# Designing a minibinder for a HEPN domain protein

The target is a HEPN domain protein from Methanobrevibacter.

Target sequence: MNMDEVNGYMDLAVEELSMAQILFDAGKYRGSVTHSYYAMFDAAKALLLMHDFVSKKHDTILTQFSKDYVLEDDFSQDIYQHYSDAKKLRRKSSYDFTVNFNKQEALDCLVHAEEFIAEARRFL

Starting binder: MSEREKEFLDNLIPEIKEELPDDPELAELLDNYAKNKEPDGLLKILEHLVKLAKETEDEDEKEGIKAFISAIAEAAKGESPYYEELAKEVQ

Predicted complex (target, then binder):
């Protein structure tokens, strides 16, 4: 286990969250949602690296995270669901340029990303 | 199964459908389990995924299928000898 690499992914998660906030404040809601998802994705990668698990696939990371932390540990199922839902939104918007997000949807994702990172820190 | 394990599985089923949408037999198995929650239905899903993993050549896709297998098997491992036997096949 390389704690420098784990901390590196957590630092990236915090940077993504900061970008999501900046974009939200600028009214760039699609971008805010995207960075909110990546904040959660990077935090999940950090935690999986604690178990020596690495993957480049978004769905594999999500499923392995749910097994290792939600099923086998005490990571909140509700907070995990924020990450799962955000992945669906990101995938949907990536394949359909007509998908847009309003202010409330972007705010919800931003708040959910903050909650996910806070929950993830409990395991470091 | 505990309530925590049941909730975990209930949330996992839609994720499997989303990631493996081009398998109508799997979709039917998943829909049936979501409706009736029968242990036999879960076994059939697991058996199908094991077969699919063995048949899949793309390592990234195989990795994703194995993650689903591992998650289901872990949640169901205390149900009966058949779940434990199937869990060994995913390792």
């Amino acid at each position: 286990m390389n704690m420098d690499e784990v901390n590196g992914y957590m630092d990236l998660a915090v940077e993504e969250l900061s970008m999501a906030q900046i974009l939200f404040d600028a009214g760039k809601y699609r971008g805010s949602v995207t960075h909110s998802y990546y904040a959660m994705f990077d935090a999940a990668k950090a935690l999986l690296l604690m178990h020596d698990f690495v993957s480049k696939k978004h769905d594999t990371i999500l499923t392995q995270f749910s097994k290792d932390y939600v099923l086998e540990d005490d990571f909140s199922q509700d907070i995990y669901q924020h990450y799962s839902d955000a992945k669906k939104l990101r995938r949907k918007s990536s394949y359909d340029f007509t998908v847009n997000f309003n202010k409330q949807e972007a705010l919800d994702c931003l708040v959910h990303a903050e909650e996910f990172i806070a929950e993830a820190r409990r395991f470091l | 199964m505990s309530e925590r394990e049941k909730e975990f599985l209930d949330n996992l089923i839609p994720e499997i459908k989303e990631e493996l949408p081009d398998d109508p037999e799997l979709a039917e198995l998943l829909d049936n389990y979501a409706k009736n929650k029968e242990p036999d239905g879960l076994l059939k899903i697991l058996e199908h995924l094991v077969k699919l993993a063995k048949e899949t050549e793309d390592e990234d896709e195989k990795e994703g299928i194995k993650a689903f297998i591992s998650a289901i098997a872990e949640a169901a491992k205390g149900e009966s000898p058949y779940y434990e036997e199937l869990a060994k096949e995913v390792q």

All structures and outcomes here are computed predictions, with no experimental confirmation.

## Glu18→Arg

Binder Glu18, in helix 1, rests against target Lys88. Does arginine give better affinity than the starting design has?

Prediction: No, far poorer affinity. No reliable binding arrangement emerges. Arginine probably clashes electrostatically with the positively charged Lys88 and its neighbours.

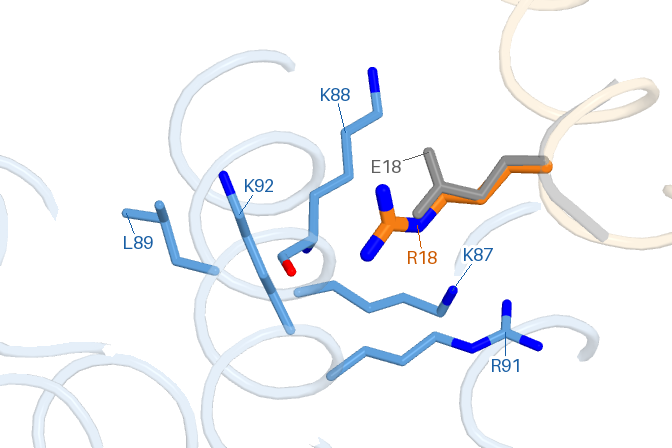
Glu18→Arg overlaid on the earlier pose near target Lys87, Lys88 and Arg91, with the old side chain gray, the new one orange and target residues blue. Only one of the repeated predictions is pictured each time, with dashes for its possible hydrogen bonds; the text counts only contacts that most of the models share.

## Glu63→Leu

In helix 4, binder Glu63 hydrogen-bonds to target Ser55 and touches Thr60. Should a leucine variant bind worse than the best design so far?

Prediction: Yes, far worse. Its placement becomes uncertain. Leucine's side chain cannot hydrogen-bond, which may leave Ser55 without a partner.

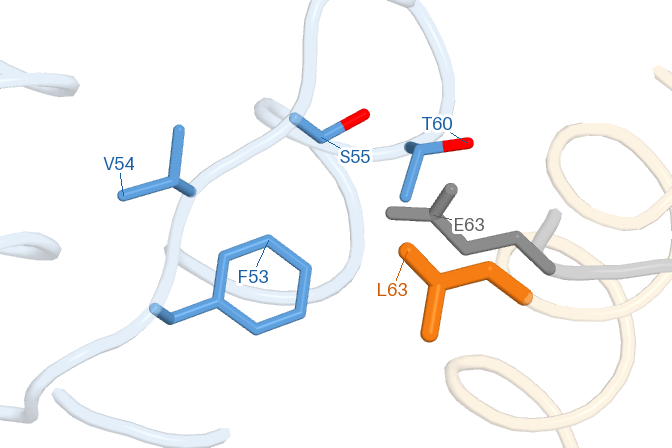
Glu63→Leu beside target Ser55 and Thr60.

## Phe8→Leu

Binder Phe8, in helix 1, lies against target Ser66, Lys67 and Leu71. What does leucine do to binding?

Prediction: It severely impairs binding. The complex is no longer dependably modelled. Leucine is hydrophobic too, but may be too small to replace the broad, flat ring.

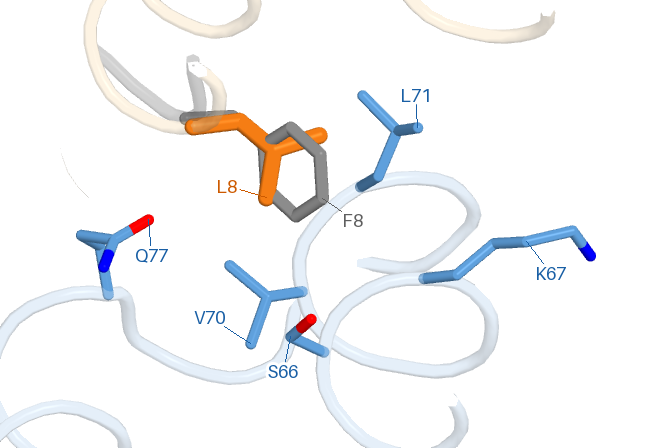
Phe8→Leu overlaid on the earlier pose near target Ser66, Lys67 and Leu71.

## Ala71→Tyr

Binder Ala71, in helix 4, touches target Lys67. How does tyrosine affect binding strength?

Prediction: Binding strength decreases sharply. No clear docking position remains. Where a methyl group already reaches the target, a ring probably lacks room.

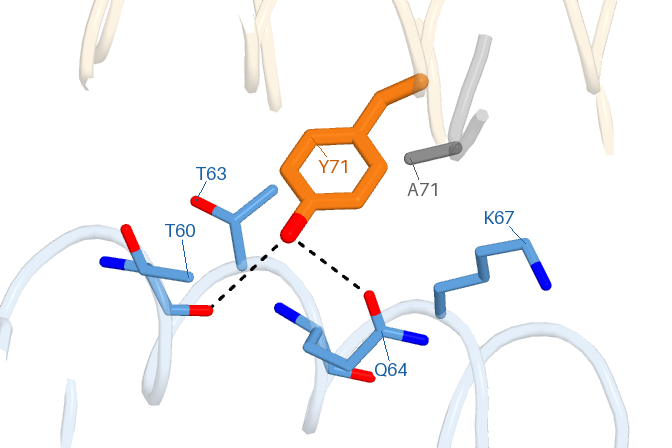
Ala71→Tyr beside target Thr63, Gln64 and Lys67.

## Glu19→Arg + Glu63→Trp

Binder Glu19, in helix 1, forms salt bridges with target Lys87 and Arg91 but also touches the like-charged Asp59. Binder Glu63 hydrogen-bonds to target Ser55. Does this pair of substitutions improve affinity?

Prediction: No, affinity is far poorer. The binder's position is unresolved. Arginine might repel the basic residues, and tryptophan might disrupt the Ser55 contact, but their effects cannot be separated.

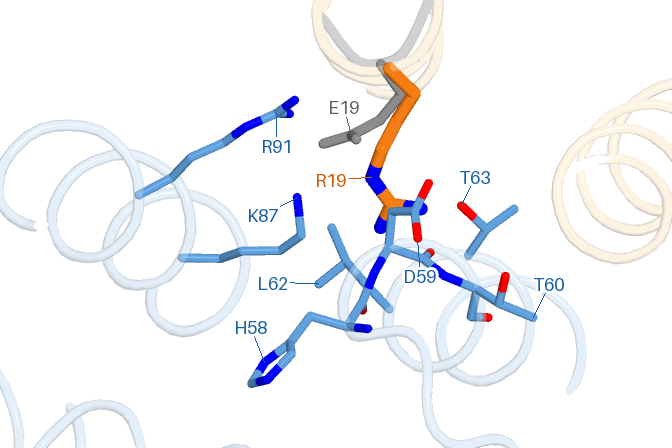
Glu19→Arg overlaid on the earlier pose near target Asp59, Lys87 and Arg91.

## Ala75→Trp

Binder Ala75, in helix 4, meets target Leu71. Should a tryptophan variant bind worse than the best design so far?

Prediction: Yes, far worse. No trustworthy complex results. Tryptophan could suit a leucine neighbour chemically, so bulk is the likelier problem.

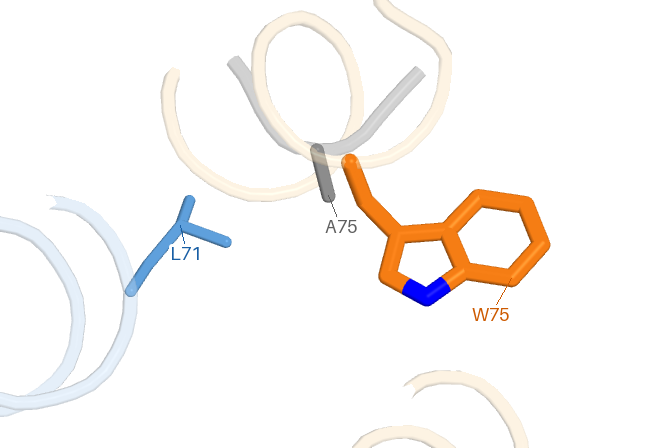
Ala75→Trp overlaid on the earlier pose beside target Leu71.

## Ala75→His

This candidate changes the same binder alanine beside target Leu71. What does histidine do to binding?

Prediction: It greatly impairs binding. Placement is again uncertain. Two different rings fare alike, suggesting that space here is tight.

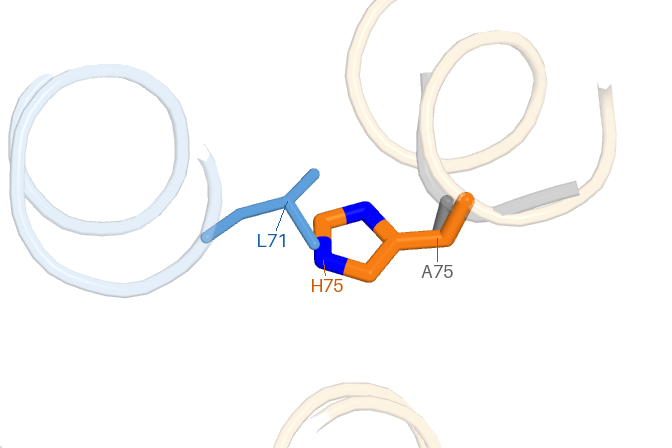
Ala75→His overlaid on the earlier pose beside target Leu71.

## Glu7→Lys + Gly64→Leu

Binder Glu7, in helix 1, grazes target Gln77, and binder Gly64, in helix 4, hardly reaches target Thr60. How do these substitutions affect binding strength?

Prediction: Binding strength increases, and both are carried forward. Lys7 lies along target Gln77 and forms a salt bridge with Asp78, while Leu64 reaches target Asp59. Binder Asp60 also gains a salt bridge with target Lys57. Better charge pairing and a filled gap are both plausible causes, but neither substitution is tested alone.

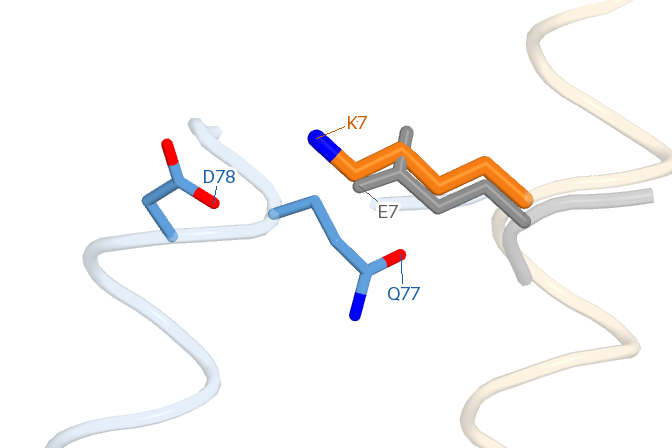
Glu7→Lys beside target Gln77 and Asp78.

## Glu19→Gln

Binder Glu19 still sits between attraction to target Lys87 and Arg91 and repulsion from Asp59. Does glutamine give better affinity than the best design so far has?

Prediction: Yes, better affinity, so Gln19 is kept. It still touches Asp59 but loses both salt bridges. Relieving repulsion at close range apparently outweighs that loss.

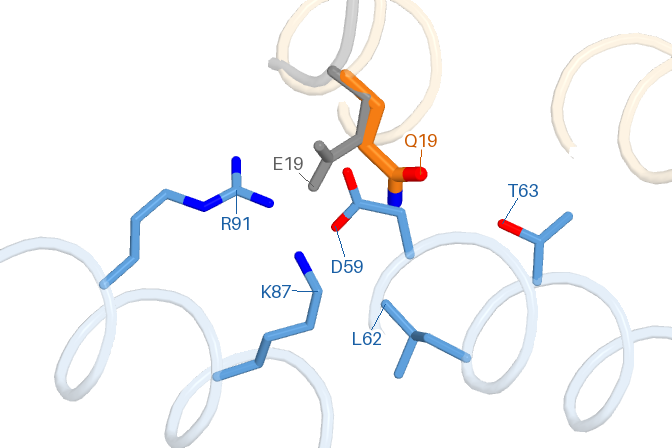
Glu19→Gln among target Asp59, Lys87 and Arg91.

## Phe8→Trp

In the best design so far, binder Phe8 contacts target Ser66, Lys67, Val70 and Leu71. Should a tryptophan variant bind worse?

Prediction: Yes, worse, so Phe8 stays. Tryptophan adds hydrogen bonding to Ser66 and still touches Val70 and Leu71, but loses Lys67. The fit of the ring seems to matter more than added hydrogen bonds.

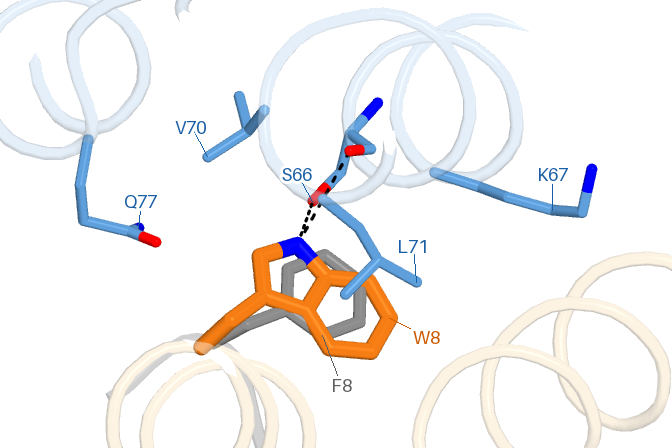
Phe8→Trp among target Ser66, Lys67, Val70 and Leu71.

## Arg4→Tyr

Binder Arg4, in helix 1, hydrogen-bonds to the backbone of target Val70, Leu71 and Asp73. What does tyrosine do to binding?

Prediction: It impairs binding. Tyrosine leans on Val70 and Leu71 but retains only the Val70 hydrogen bond, and binder Phe8 loses contact with target Lys67. A single hydroxyl probably cannot serve the backbone oxygens at this helix end as a charged tip can.

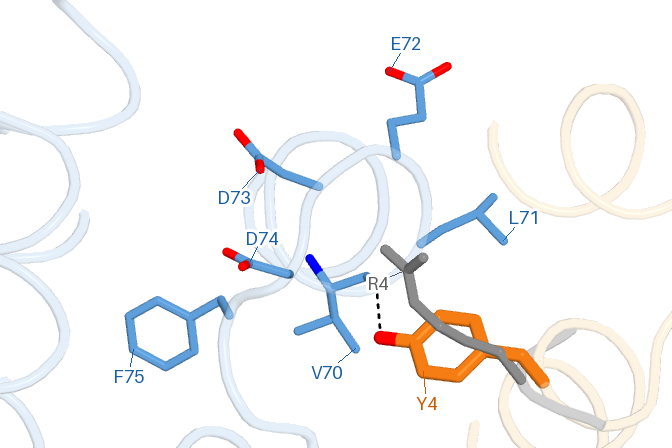
Arg4→Tyr beside target Val70, Leu71 and Asp73.

## Arg4→Lys

This candidate also replaces binder Arg4, with its hydrogen bonds to the target backbone. How does lysine affect binding strength?

Prediction: Binding strength increases, and Lys4 is carried forward. It preserves the bonds to target Val70, Leu71 and Asp73 and also settles against Leu71. Its slimmer tip may allow a closer fit while retaining the positive charge.

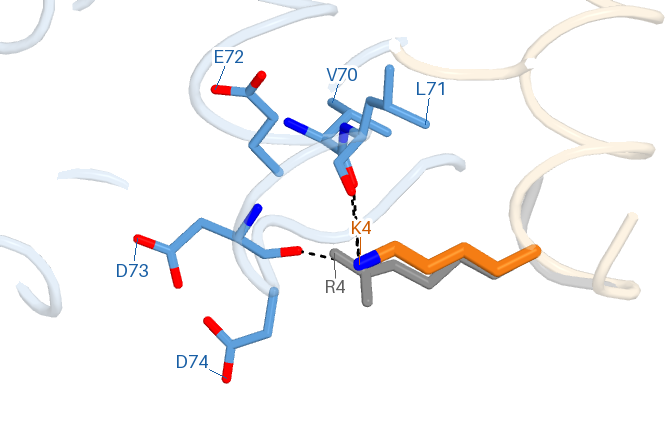
Arg4→Lys beside target Val70, Leu71 and Asp73.

## Lys4→Ser

Binder Lys4 now bonds to that target backbone and touches Leu71. Does serine give better affinity than the best design so far has?

Prediction: No, far poorer affinity. Serine makes no lasting contact with the target. It can donate a hydrogen bond, but is probably too short to reach.

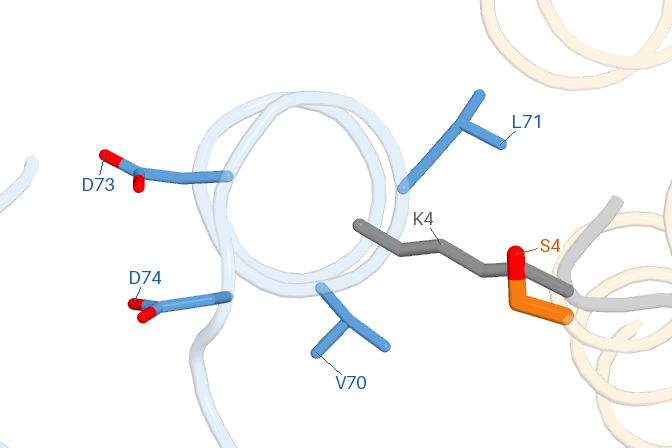
Lys4→Ser near target Val70, Leu71 and Asp73.

## Phe68→Leu

Binder Phe68, in helix 4, rests on target Thr63. Should a leucine variant bind worse than the best design so far?

Prediction: No, it should bind better, and Leu68 is kept. Leucine maintains the contact, while binder Gln19 gains a hydrogen bond to target Thr63. The smaller side chain may make room for that bond.

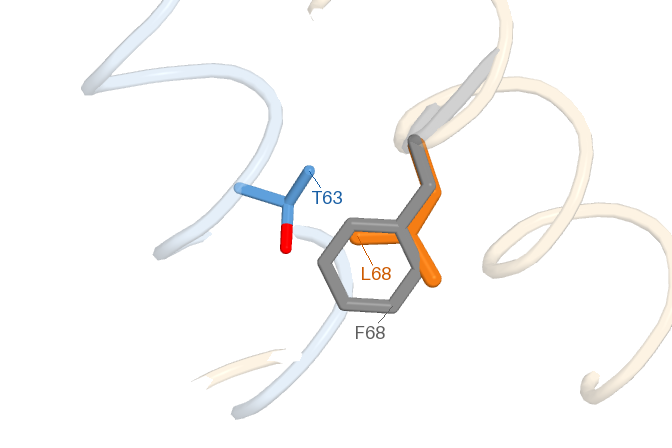
Phe68→Leu beside target Thr63.

## Phe8→Lys

Binder Phe8 contacts target Ser66, Lys67 and Leu71. What does lysine do to binding?

Prediction: It severely impairs binding. The binder cannot be placed reliably. Losing the ring and bringing a positive charge near Lys67 may both contribute.

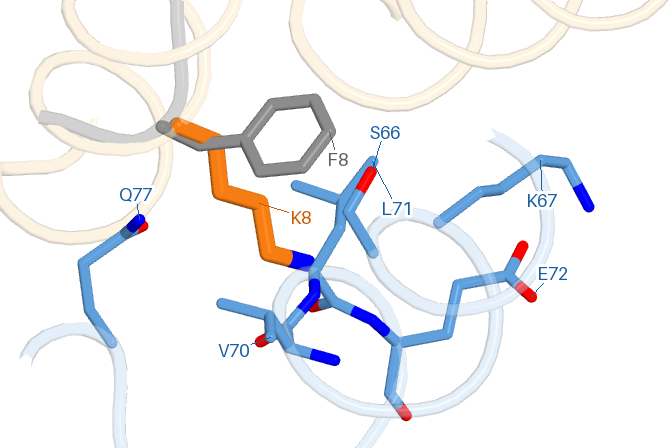
Phe8→Lys overlaid on the earlier pose near target Ser66, Lys67 and Leu71.

## Glu15→Ile

Binder Glu15, in helix 1, hydrogen-bonds to target Tyr80 and Ser84 and lies against Tyr80. How does isoleucine affect binding strength?

Prediction: Binding strength is essentially unaffected, and Glu15 stays. Isoleucine loses the hydrogen bonds but still touches Tyr80. Hydrophobic contact may compensate, or those bonds may contribute little.

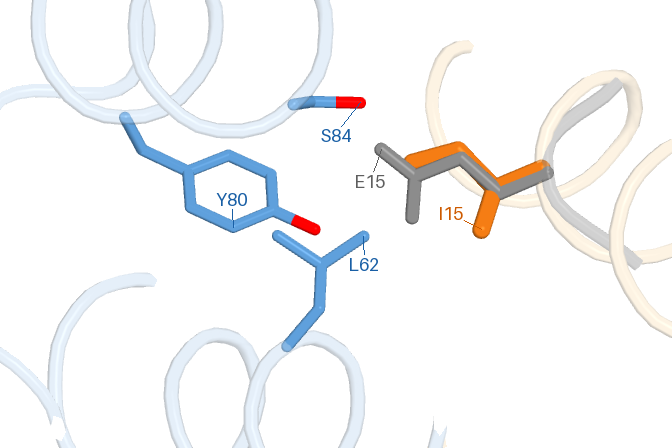
Glu15→Ile near target Leu62, Tyr80 and Ser84.

## The resulting design

The best design overall carries Arg4→Lys + Glu7→Lys + Glu19→Gln + Gly64→Leu + Phe68→Leu. Its interface is confidently modelled, and it is predicted to bind far better than the starting binder.

Final binder: MSEKEKKFLDNLIPEIKEQLPDDPELAELLDNYAKNKEPDGLLKILEHLVKLAKETEDEDEKELIKALISAIAEAAKGESPYYEELAKEVQ

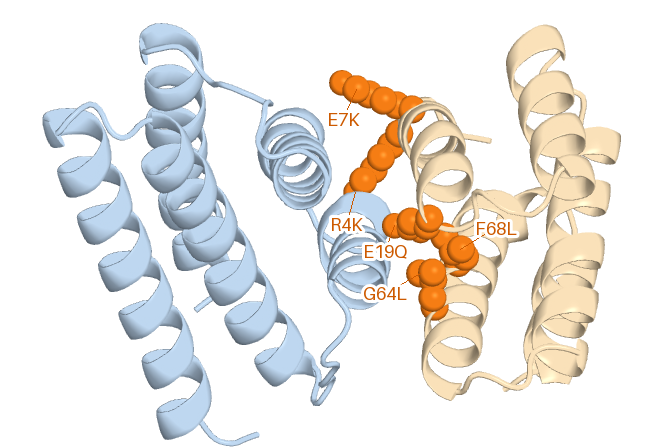
The final complex, with the target pale blue, the binder pale orange and side chains that differ from the start as orange spheres.

## What this target wants from a binder

On binder helix 1, the predictions favor a long, positive side chain at position 4, preferably lysine, reaching the backbone of target Val70, Leu71 and Asp73. At position 8, phenylalanine suits target Ser66, Lys67 and Leu71 better than any replacement tried. Position 19 prefers neutral glutamine beside target Asp59 and Thr63. Position 18 does better with glutamate than arginine beside target Lys88, while position 15 accepts glutamate or isoleucine.

On binder helix 4, they favor Glu63 for its hydrogen bond to target Ser55, leucine at 68 against target Thr63, and small alanines at 71 and 75. Binder Lys7 near target Asp78 and binder Leu64 against target Asp59 are supported only as a pair.

The predictions argue against rings at binder positions 71 and 75, a short side chain at 4, and like charges facing each other at 18 and 19.